Engineer: What surface of the target does the binder cover?

Analyst: The antibody Fv lies across strands and neighbouring loops of small ribosomal subunit protein eS27, from a Candidatus Bathyarchaeota archaeon, and reaches its N-terminal stretch. All structures here, like every gain, loss or tie, are computational estimates rather than measurements.

Engineer: The target sequence is: MSEWNKLIPKPKSNFLRVRCRKCNNEQDIFGSPVNKVTCNVCGALLAEPSGGKAKLRDSDVQAVLE

Our first template, with heavy (HC) and light (LC) chains each numbered sequentially, is: VH: QVQLQESGPGLVKPSETLSLTCTVSGGSSSISRSNWGWIRQPPGKGLEWIGSIYNARRTYYNPSLKSRVTISVDTSKNQFSLKMNSMTAADTAVYYCARIDLYIDDLTSDTMSPFFAYWGQGTLVTVSS VL: QSALTQPPSVSGAPGQRVAISCTGSSANIGATGYVHWYQQLPRTAPKLLIYGNDVRSSGVPDRFSGSQSGTSASLVITGLQPEDEADYFCQSEDVSLEALVFGTGTKVTVL

Modelled complex:
């Protein structure tokens, strides 16, 4: 684990702002979802539950919300 | 859709301080919760990362420039800025501002990779007496 | 000071395949495992092309593809078109420098 990556905040809060890869919509998502999370605009799959922190799908992190 | 626009002087005298501002519009996030960078390109040359600011808080600078560079955020104006002291002819370049997004496919991963998702159009800064 | 090494130029005829290498080290590509690519058309700003090794940015045609292995990465353009004539830069992190680093740049010429 590099010192560089420790200085970019990992989501300790339960929320991220992500950018949808399909339509560029930005929306807040829960970082530990119970159900699949889809884009509010185009319906693309943004995140899947994995028993803890989500797997991101068609999304990238724009901002970490605290 | 987020848009970035650089502003500042096109001509700087040697030894003076460059001050550039990037105005951000069209985004949904507070500028203070987002990640931003400055990149420059001497005419006909490659790209050089100057520095980055994360969450209006943590700054990282190119080691070769670190002693004379400051990046800051002005939330009230939706702007972030670059100051570079002691300019020389070698600093003549097109200066770009950019929004940094983070690549990660699994939130449990220890690896998060910054990339420049959106770029301003660039502003030429010439250092000449 | 360290940059990722790219060939200065590559060329191909329309419809051909070109590949651009991006060679790093254990301190950058080998440590993080991720490479990003930018296209710069003449007299314009760079534009995100591929990120996270192989994810195409919005609007980028599927004839552009990327890969990463070990300390190196590659950008491949198949079906080369005249509008692909541009400079291409790779980018990664360098963990020892605590810096973002760009490649030296590759000019693609369409013959």
């Amino acid at each position: 684990m590099s010192e560089w990556n420790k200085l970019i905040p990992k989501p300790k809060s339960n929320f991220l702002r992500v950018r949808c890869r399909k339509c560029n919509n930005e929306q807040d998502i829960f970082g530990s979802p119970v159900n699949k999370v889809t884009c509010n605009v185009c319906g693309a799959l943004l995140a899947e539950p994995s028993g803890g922190k989500a797997k991101l799908r068609d999304s990238d992190v724009q901002a970490v919300l605290e | 859709q987020v848009q970035l626009q650089e502003s500042g002087p096109g001509l700087v005298k040697p030894s003076e301080t460059l001050s550039l501002t990037c105005t951000v519009s069209g985004g949904s996030s507070s500028i203070s919760r987002s990640n931003w960078g400055w990149i420059r390109q001497p005419p006909g040359k490659g790209l050089e990362w100057i520095g980055s600011i994360y969450n209006a808080r943590r700054t990282y600078y190119n080691p070769s420039l670190k002693s004379r560079v400051t990046i800051s955020v002005d939330t009230s104006k939706n702007q972030f800025s670059l100051k570079m002291n002691s300019m020389t002819a070698a600093d003549t370049a097109v200066y770009y501002c950019a929004r940094i997004d983070l690549y990660i496919d699994d939130l449990t991963s220890d690896t998060m990779s910054p990339f420049f998702a959106y770029w301003g159009q660039g502003t030429l800064v010439t250092v000449s007496s | 000071q360290s940059a990722l090494t790219q060939p200065p130029s590559v060329s191909g005829a329309p419809g051909q395949r070109v590949a651009i290498s991006c060679t790093g080290s254990s301190a950058n590509i080998g440590a993080t495992g991720y490479v990003h690519w930018y296209q710069q058309l003449p007299r314009t700003a760079p534009k995100l092309l591929i990120y996270g090794n192989d994810v195409r940015s919005s609007g980028v045609p599927d004839r552009f593809s990327g890969s990463q292995s070990g300390t190196s990465a590659s950008l491949v353009i198949t079906g080369l078109q005249p509008e692909d004539e541009a400079d291409y830069f790779c980018q990664s992190e360098d963990v020892s420098l605590e810096a973002l680093v760009f490649g030296t740049g590759t000019k693609v010429t369409v013959l």

How does HC D105W/D106Y affect predicted affinity?

Analyst: It probably lowers it. These CDR-H3 aspartates only graze the target, Asp105 at Lys55 and Leu56, and Asp106 at Ala54 and Lys55. The aromatic version has no reliable pose, perhaps because small acidic residues suit the lysine's surroundings better.

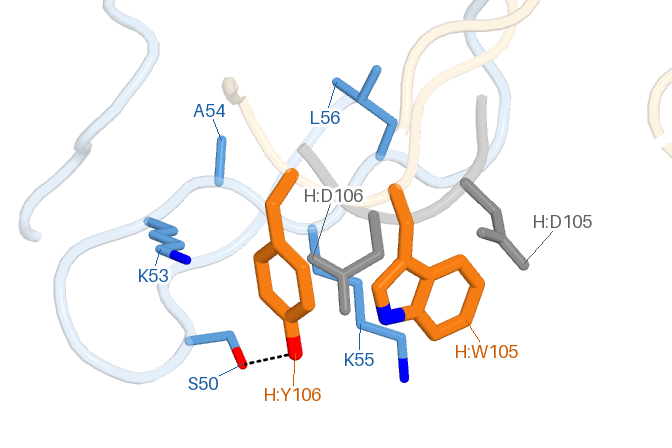
HC D105W/D106Y near target Lys53, Ala54, Lys55 and Leu56, with old side chains gray, new ones orange and target residues blue. Here and below, any dashes link polar atoms that lie close in one sampled model; the description keeps to bonds found in a majority of the models.

Engineer: Is binding preserved with LC E98L?

Analyst: Yes, it is predicted to be essentially preserved. In CDR-L3, Glu98 brushes target Glu3 and Trp4. Leucine rests against Glu3, and HC Pro114 gains contact with Trp4, but neither brings a clear benefit, so the template stays.

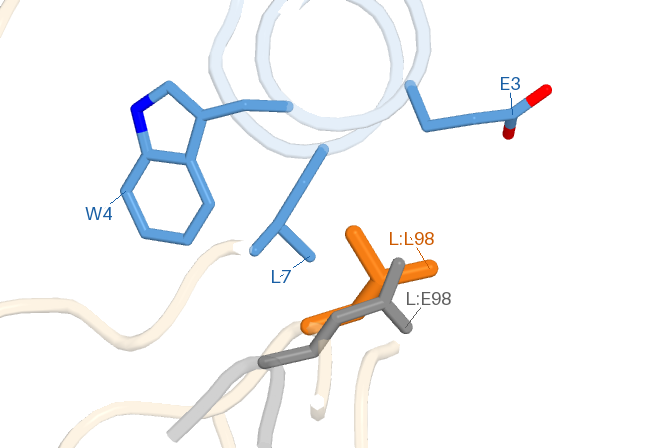
LC E98L beside target Glu3, Trp4 and Leu7.

Engineer: True or false: HC D105W alone would favor binding.

Analyst: False; it is predicted to disfavor binding. The light contact with target Lys55 and Leu56 again gives way to an uncertain pose. Tryptophan is enough to cause a setback, possibly through bulk or lost charge, while Tyr106's own effect remains unknown.

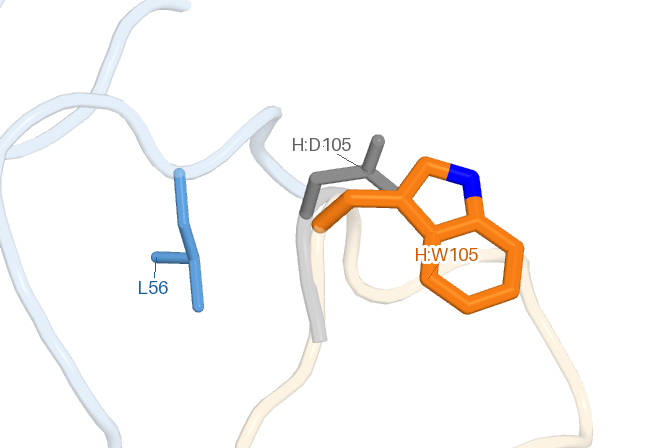
HC D105W beside target Leu56.

Engineer: Would HC F115H outcompete the template?

Analyst: Plausibly not; they look evenly matched in the model. Phe115 in CDR-H3 skims target Arg19 and Asp60, and histidine makes no lasting contact. The phenyl ring seems to contribute little in this template, which we keep.

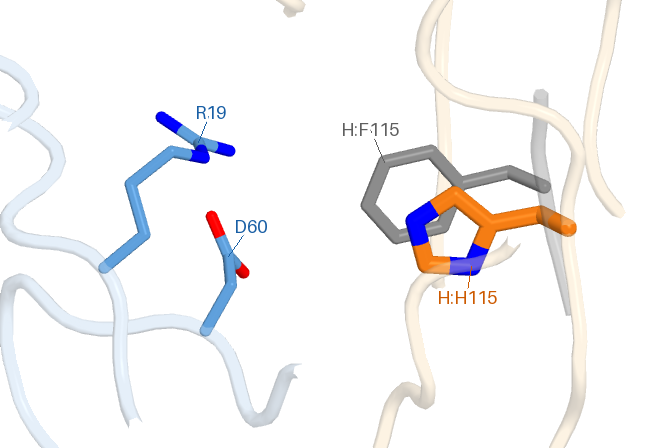
HC F115H near target Arg19 and Asp60.

Engineer: Does HC R58L/R99T disrupt association?

Analyst: Yes, disruption is predicted, and no dependable pose emerges. Arg58 in CDR-H2 has no stable target contact. Arg99 in CDR-H3, although close to the like-charged target Arg19, forms a salt bridge with Glu26 and lies against Gln62. Losing that bridge is a plausible cause, but the changes aren't separated.

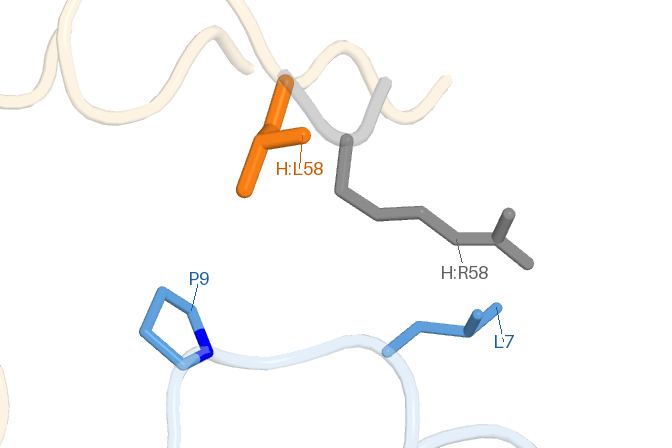
HC R58L with target Leu7 and Pro9.

Engineer: Does LC V55W strengthen the hold on the target?

Analyst: No, computed binding stays roughly where it was. Valine in CDR-L2 already contacts target Arg21, and tryptophan also reaches Asp58. HC Tyr54, Tyr103 and Asp110 gain contacts too. These additions don't explain the tie, and we retain valine.

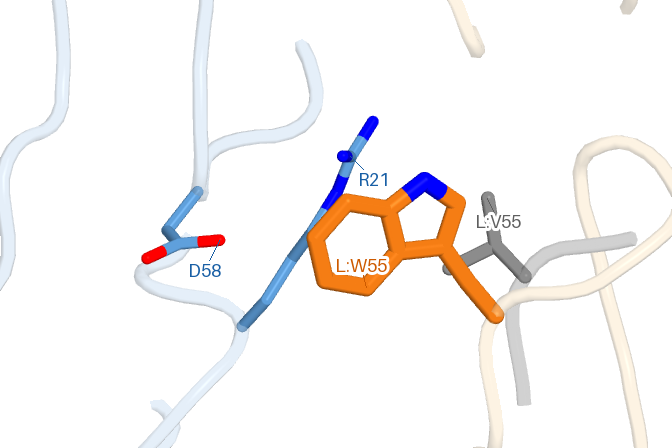
LC V55W beside target Arg21 and Asp58.

Engineer: What does HC Y54K do to affinity?

Analyst: It probably leaves it unchanged. The CDR-H2 tyrosine grazes target Ile8, while lysine grazes Glu3. HC Arg33 gains packing against Arg17, and HC Asn35 and Ser52 against Trp4, but HC Tyr60 loses Leu7 and LC Glu93 loses Trp4. The trades may cancel, and the template stands.

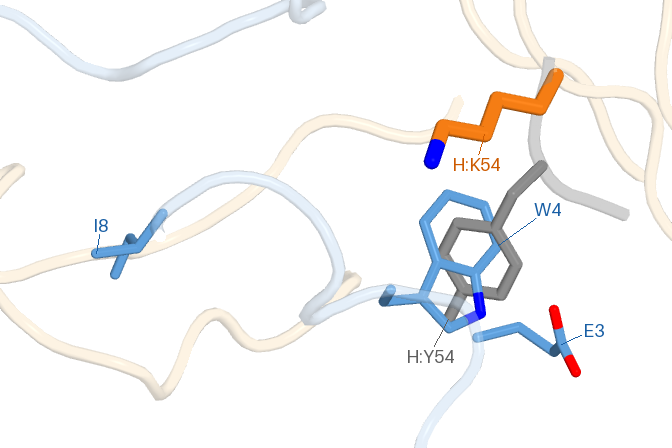
HC Y54K with target Glu3, Trp4 and Ile8.

Engineer: Does binding survive HC Y60D/LC V55R intact?

Analyst: No, it's predicted to be reduced. Tyr60 in CDR-H2 packs against target Leu7, and Val55 against Arg21, whereas the variant can't be placed with confidence. Aspartate is a poor partner for leucine, and one arginine may repel another, so either change could be responsible.

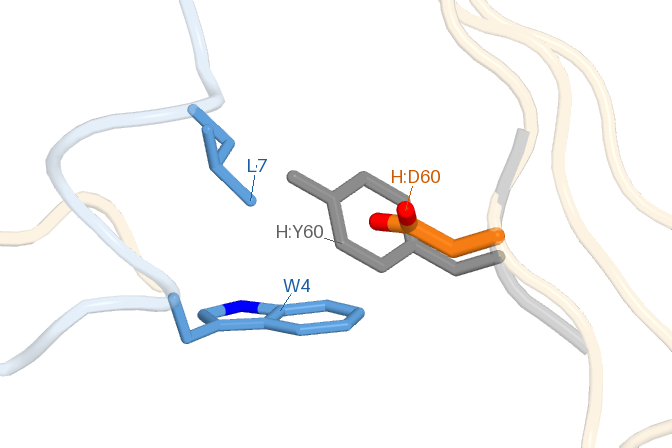
HC Y60D, overlaid on the template's pose, near target Trp4 and Leu7.

Engineer: True or false: HC R58Y would favor binding over the template.

Analyst: True, by a large predicted margin. Where arginine makes no lasting contact, tyrosine packs against target Pro9 and Glu66 and hydrogen-bonds to Glu66. HC Tyr54 also gains a hydrogen bond to the backbone of Leu7. A ring with a polar tip seems well suited to a proline flanked by charged residues. This becomes the template.

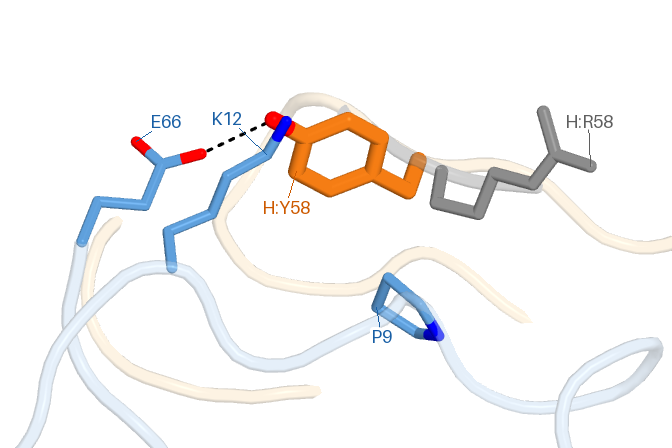
HC R58Y with target Pro9, Lys12 and Glu66, the two binders overlaid.

Engineer: Would HC R57S/Y58E outcompete that template?

Analyst: No, the model has it losing heavily. Arg57 forms a salt bridge with target Glu66, which serine hardly reaches. Glu58 keeps Pro9 and pairs with Lys12, but brings negative charge close to Glu66. HC Tyr54 loses its backbone bond, though LC Glu98 gains contact with Lys6. Together the changes appear to turn attraction to Glu66 into repulsion.

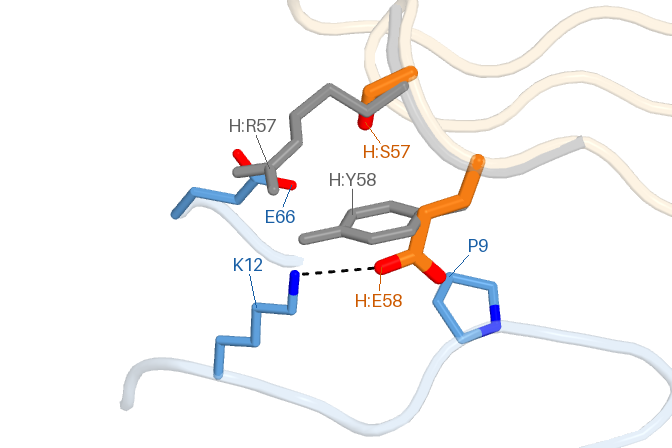
HC R57S/Y58E with target Pro9, Lys12 and Glu66.

Engineer: Does HC Y103R/M112Y interfere with association?

Analyst: Yes, severely in the prediction, which yields no trustworthy pose. In CDR-H3, Tyr103 lightly touches target Arg21 and Asp60, and Met112 packs against Val64. Arginine might repel Arg21, or a rigid ring might not fit where flexible methionine does. This candidate can't distinguish the two.

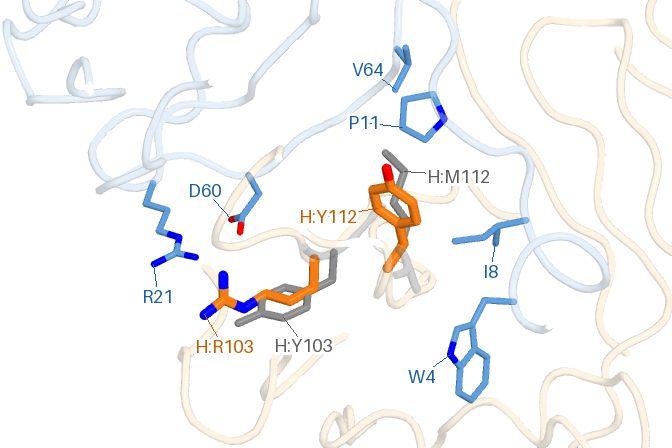
HC Y103R/M112Y near target Trp4, Ile8, Arg21, Asp60 and Val64.

Engineer: Does HC S34A/T111Y tighten the binder's grip?

Analyst: Yes, predicted binding is much stronger, and both changes enter the template. In CDR-H1, alanine replaces serine's hydrogen bond to target Gln62 with packing. In CDR-H3, threonine only brushes Trp4, while the larger tyrosine lies against Trp4 and Asn5.

HC Arg33 gains contact with Arg17 and a backbone hydrogen bond to Gln62, and HC Asp105 bonds backbone to backbone with Leu56. HC Asp101, Thr108 and Pro114 lose some packing. The loops seem to settle differently, and neither change can take the credit alone.

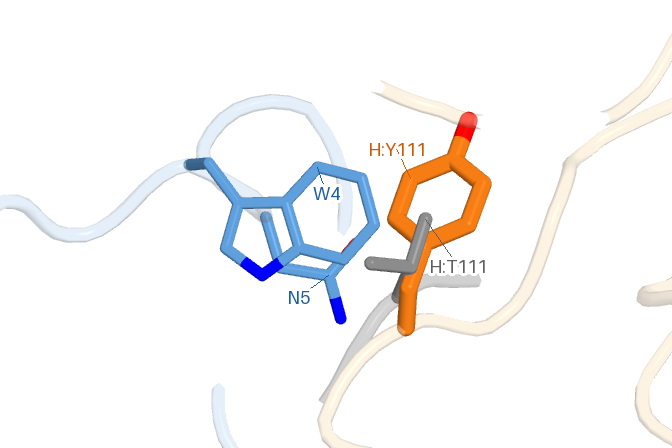
HC T111Y beside target Trp4 and Asn5.

Engineer: How does affinity respond to HC L107A?

Analyst: It is predicted to fall sharply. This CDR-H3 leucine nestles among target Leu16, Gly31, Lys53, Ala54 and Leu56. Alanine keeps only Lys53 and Ala54, including the backbone bond to Ala54. HC Ser29 and Arg33 lose their bonds to Gln62, and HC Asp105 its bond to Leu56, although HC Asp101 regains Gln62. Leucine probably anchors the loop by filling a hydrophobic pocket.

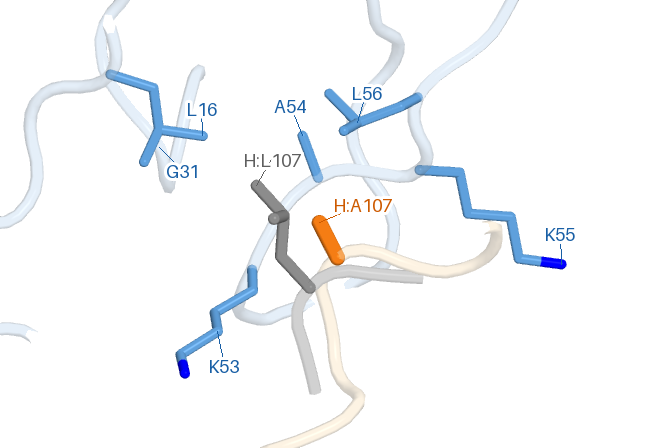
HC L107A among target Leu16, Gly31, Lys53, Ala54 and Leu56.

Engineer: Is binding maintained with HC A117L?

Analyst: Maintained and improved, by the prediction, so leucine joins the template. Alanine at the base of CDR-H3 has no steady contact, whereas leucine reaches target Arg19, plausibly along the nonpolar part of its side chain. HC Arg99 adds a hydrogen bond to Gln62, HC Met112 packs against Val61, and HC Phe115 against Asp60.

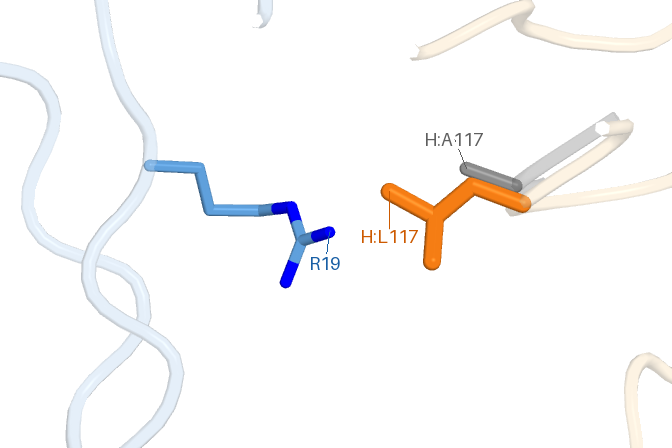
HC A117L beside target Arg19.

Engineer: True or false: HC I100L/LC L100D would favor binding.

Analyst: False; weaker binding is expected, and the template stays. HC Ile100 in CDR-H3 grazes target Gln62, and LC Leu100 in CDR-L3 packs against Leu7. Neither replacement holds a contact. HC Trp49 and Tyr54 also lose Leu7, and HC Arg33 loses its bond to Gln62. A charge beside Leu7 may break up the hydrophobic cluster, though the HC change could contribute.

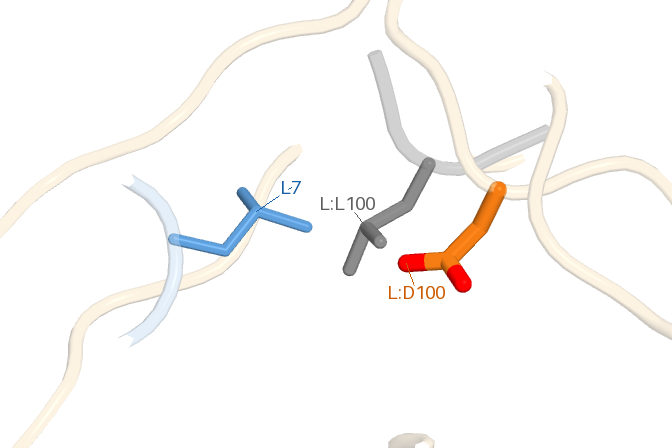
LC L100D beside target Leu7.

Engineer: Which design comes out best overall?

Analyst: The one carrying HC S34A/R58Y/T111Y/A117L, with LC unchanged. It is predicted to bind far better than the start, with a confidently modelled interface.

Its sequence is: VH: QVQLQESGPGLVKPSETLSLTCTVSGGSSSISRANWGWIRQPPGKGLEWIGSIYNARYTYYNPSLKSRVTISVDTSKNQFSLKMNSMTAADTAVYYCARIDLYIDDLTSDYMSPFFLYWGQGTLVTVSS VL: QSALTQPPSVSGAPGQRVAISCTGSSANIGATGYVHWYQQLPRTAPKLLIYGNDVRSSGVPDRFSGSQSGTSASLVITGLQPEDEADYFCQSEDVSLEALVFGTGTKVTVL

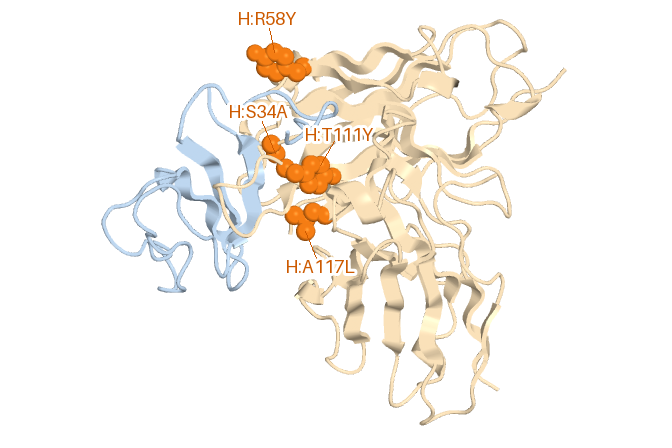
The whole final complex, with the target pale blue, the binder pale orange and side chains that differ from the start as orange spheres.

Engineer: So what does this target want from a binder?

Analyst: The predictions favor leucine at HC 107, filling the pocket by target Leu16 and Leu56, and tyrosine at HC 58, over Pro9 and Glu66. In the final model that tyrosine hydrogen-bonds to Lys12. They also favor HC Leu117 against Arg19, and HC Ala34 with Tyr111 as a pair.

Around these, the modelled interface rests on HC Trp49, HC Tyr60 and LC Leu100 covering Leu7, and HC Met112 against Ile8, Val61 and Val64. Charges pair up, with HC Arg57 at Glu66, HC Arg33 and Arg99 at Glu26, HC Asp101 at Arg19 and HC Asp106 at Lys55.

The predictions argue against shrinking HC Leu107 or putting tryptophan at HC 105. Less certainly, since those changes come in pairs, they discourage acidic side chains beside Leu7 or Glu66, arginine beside Arg21, and removing the arginines that form salt bridges.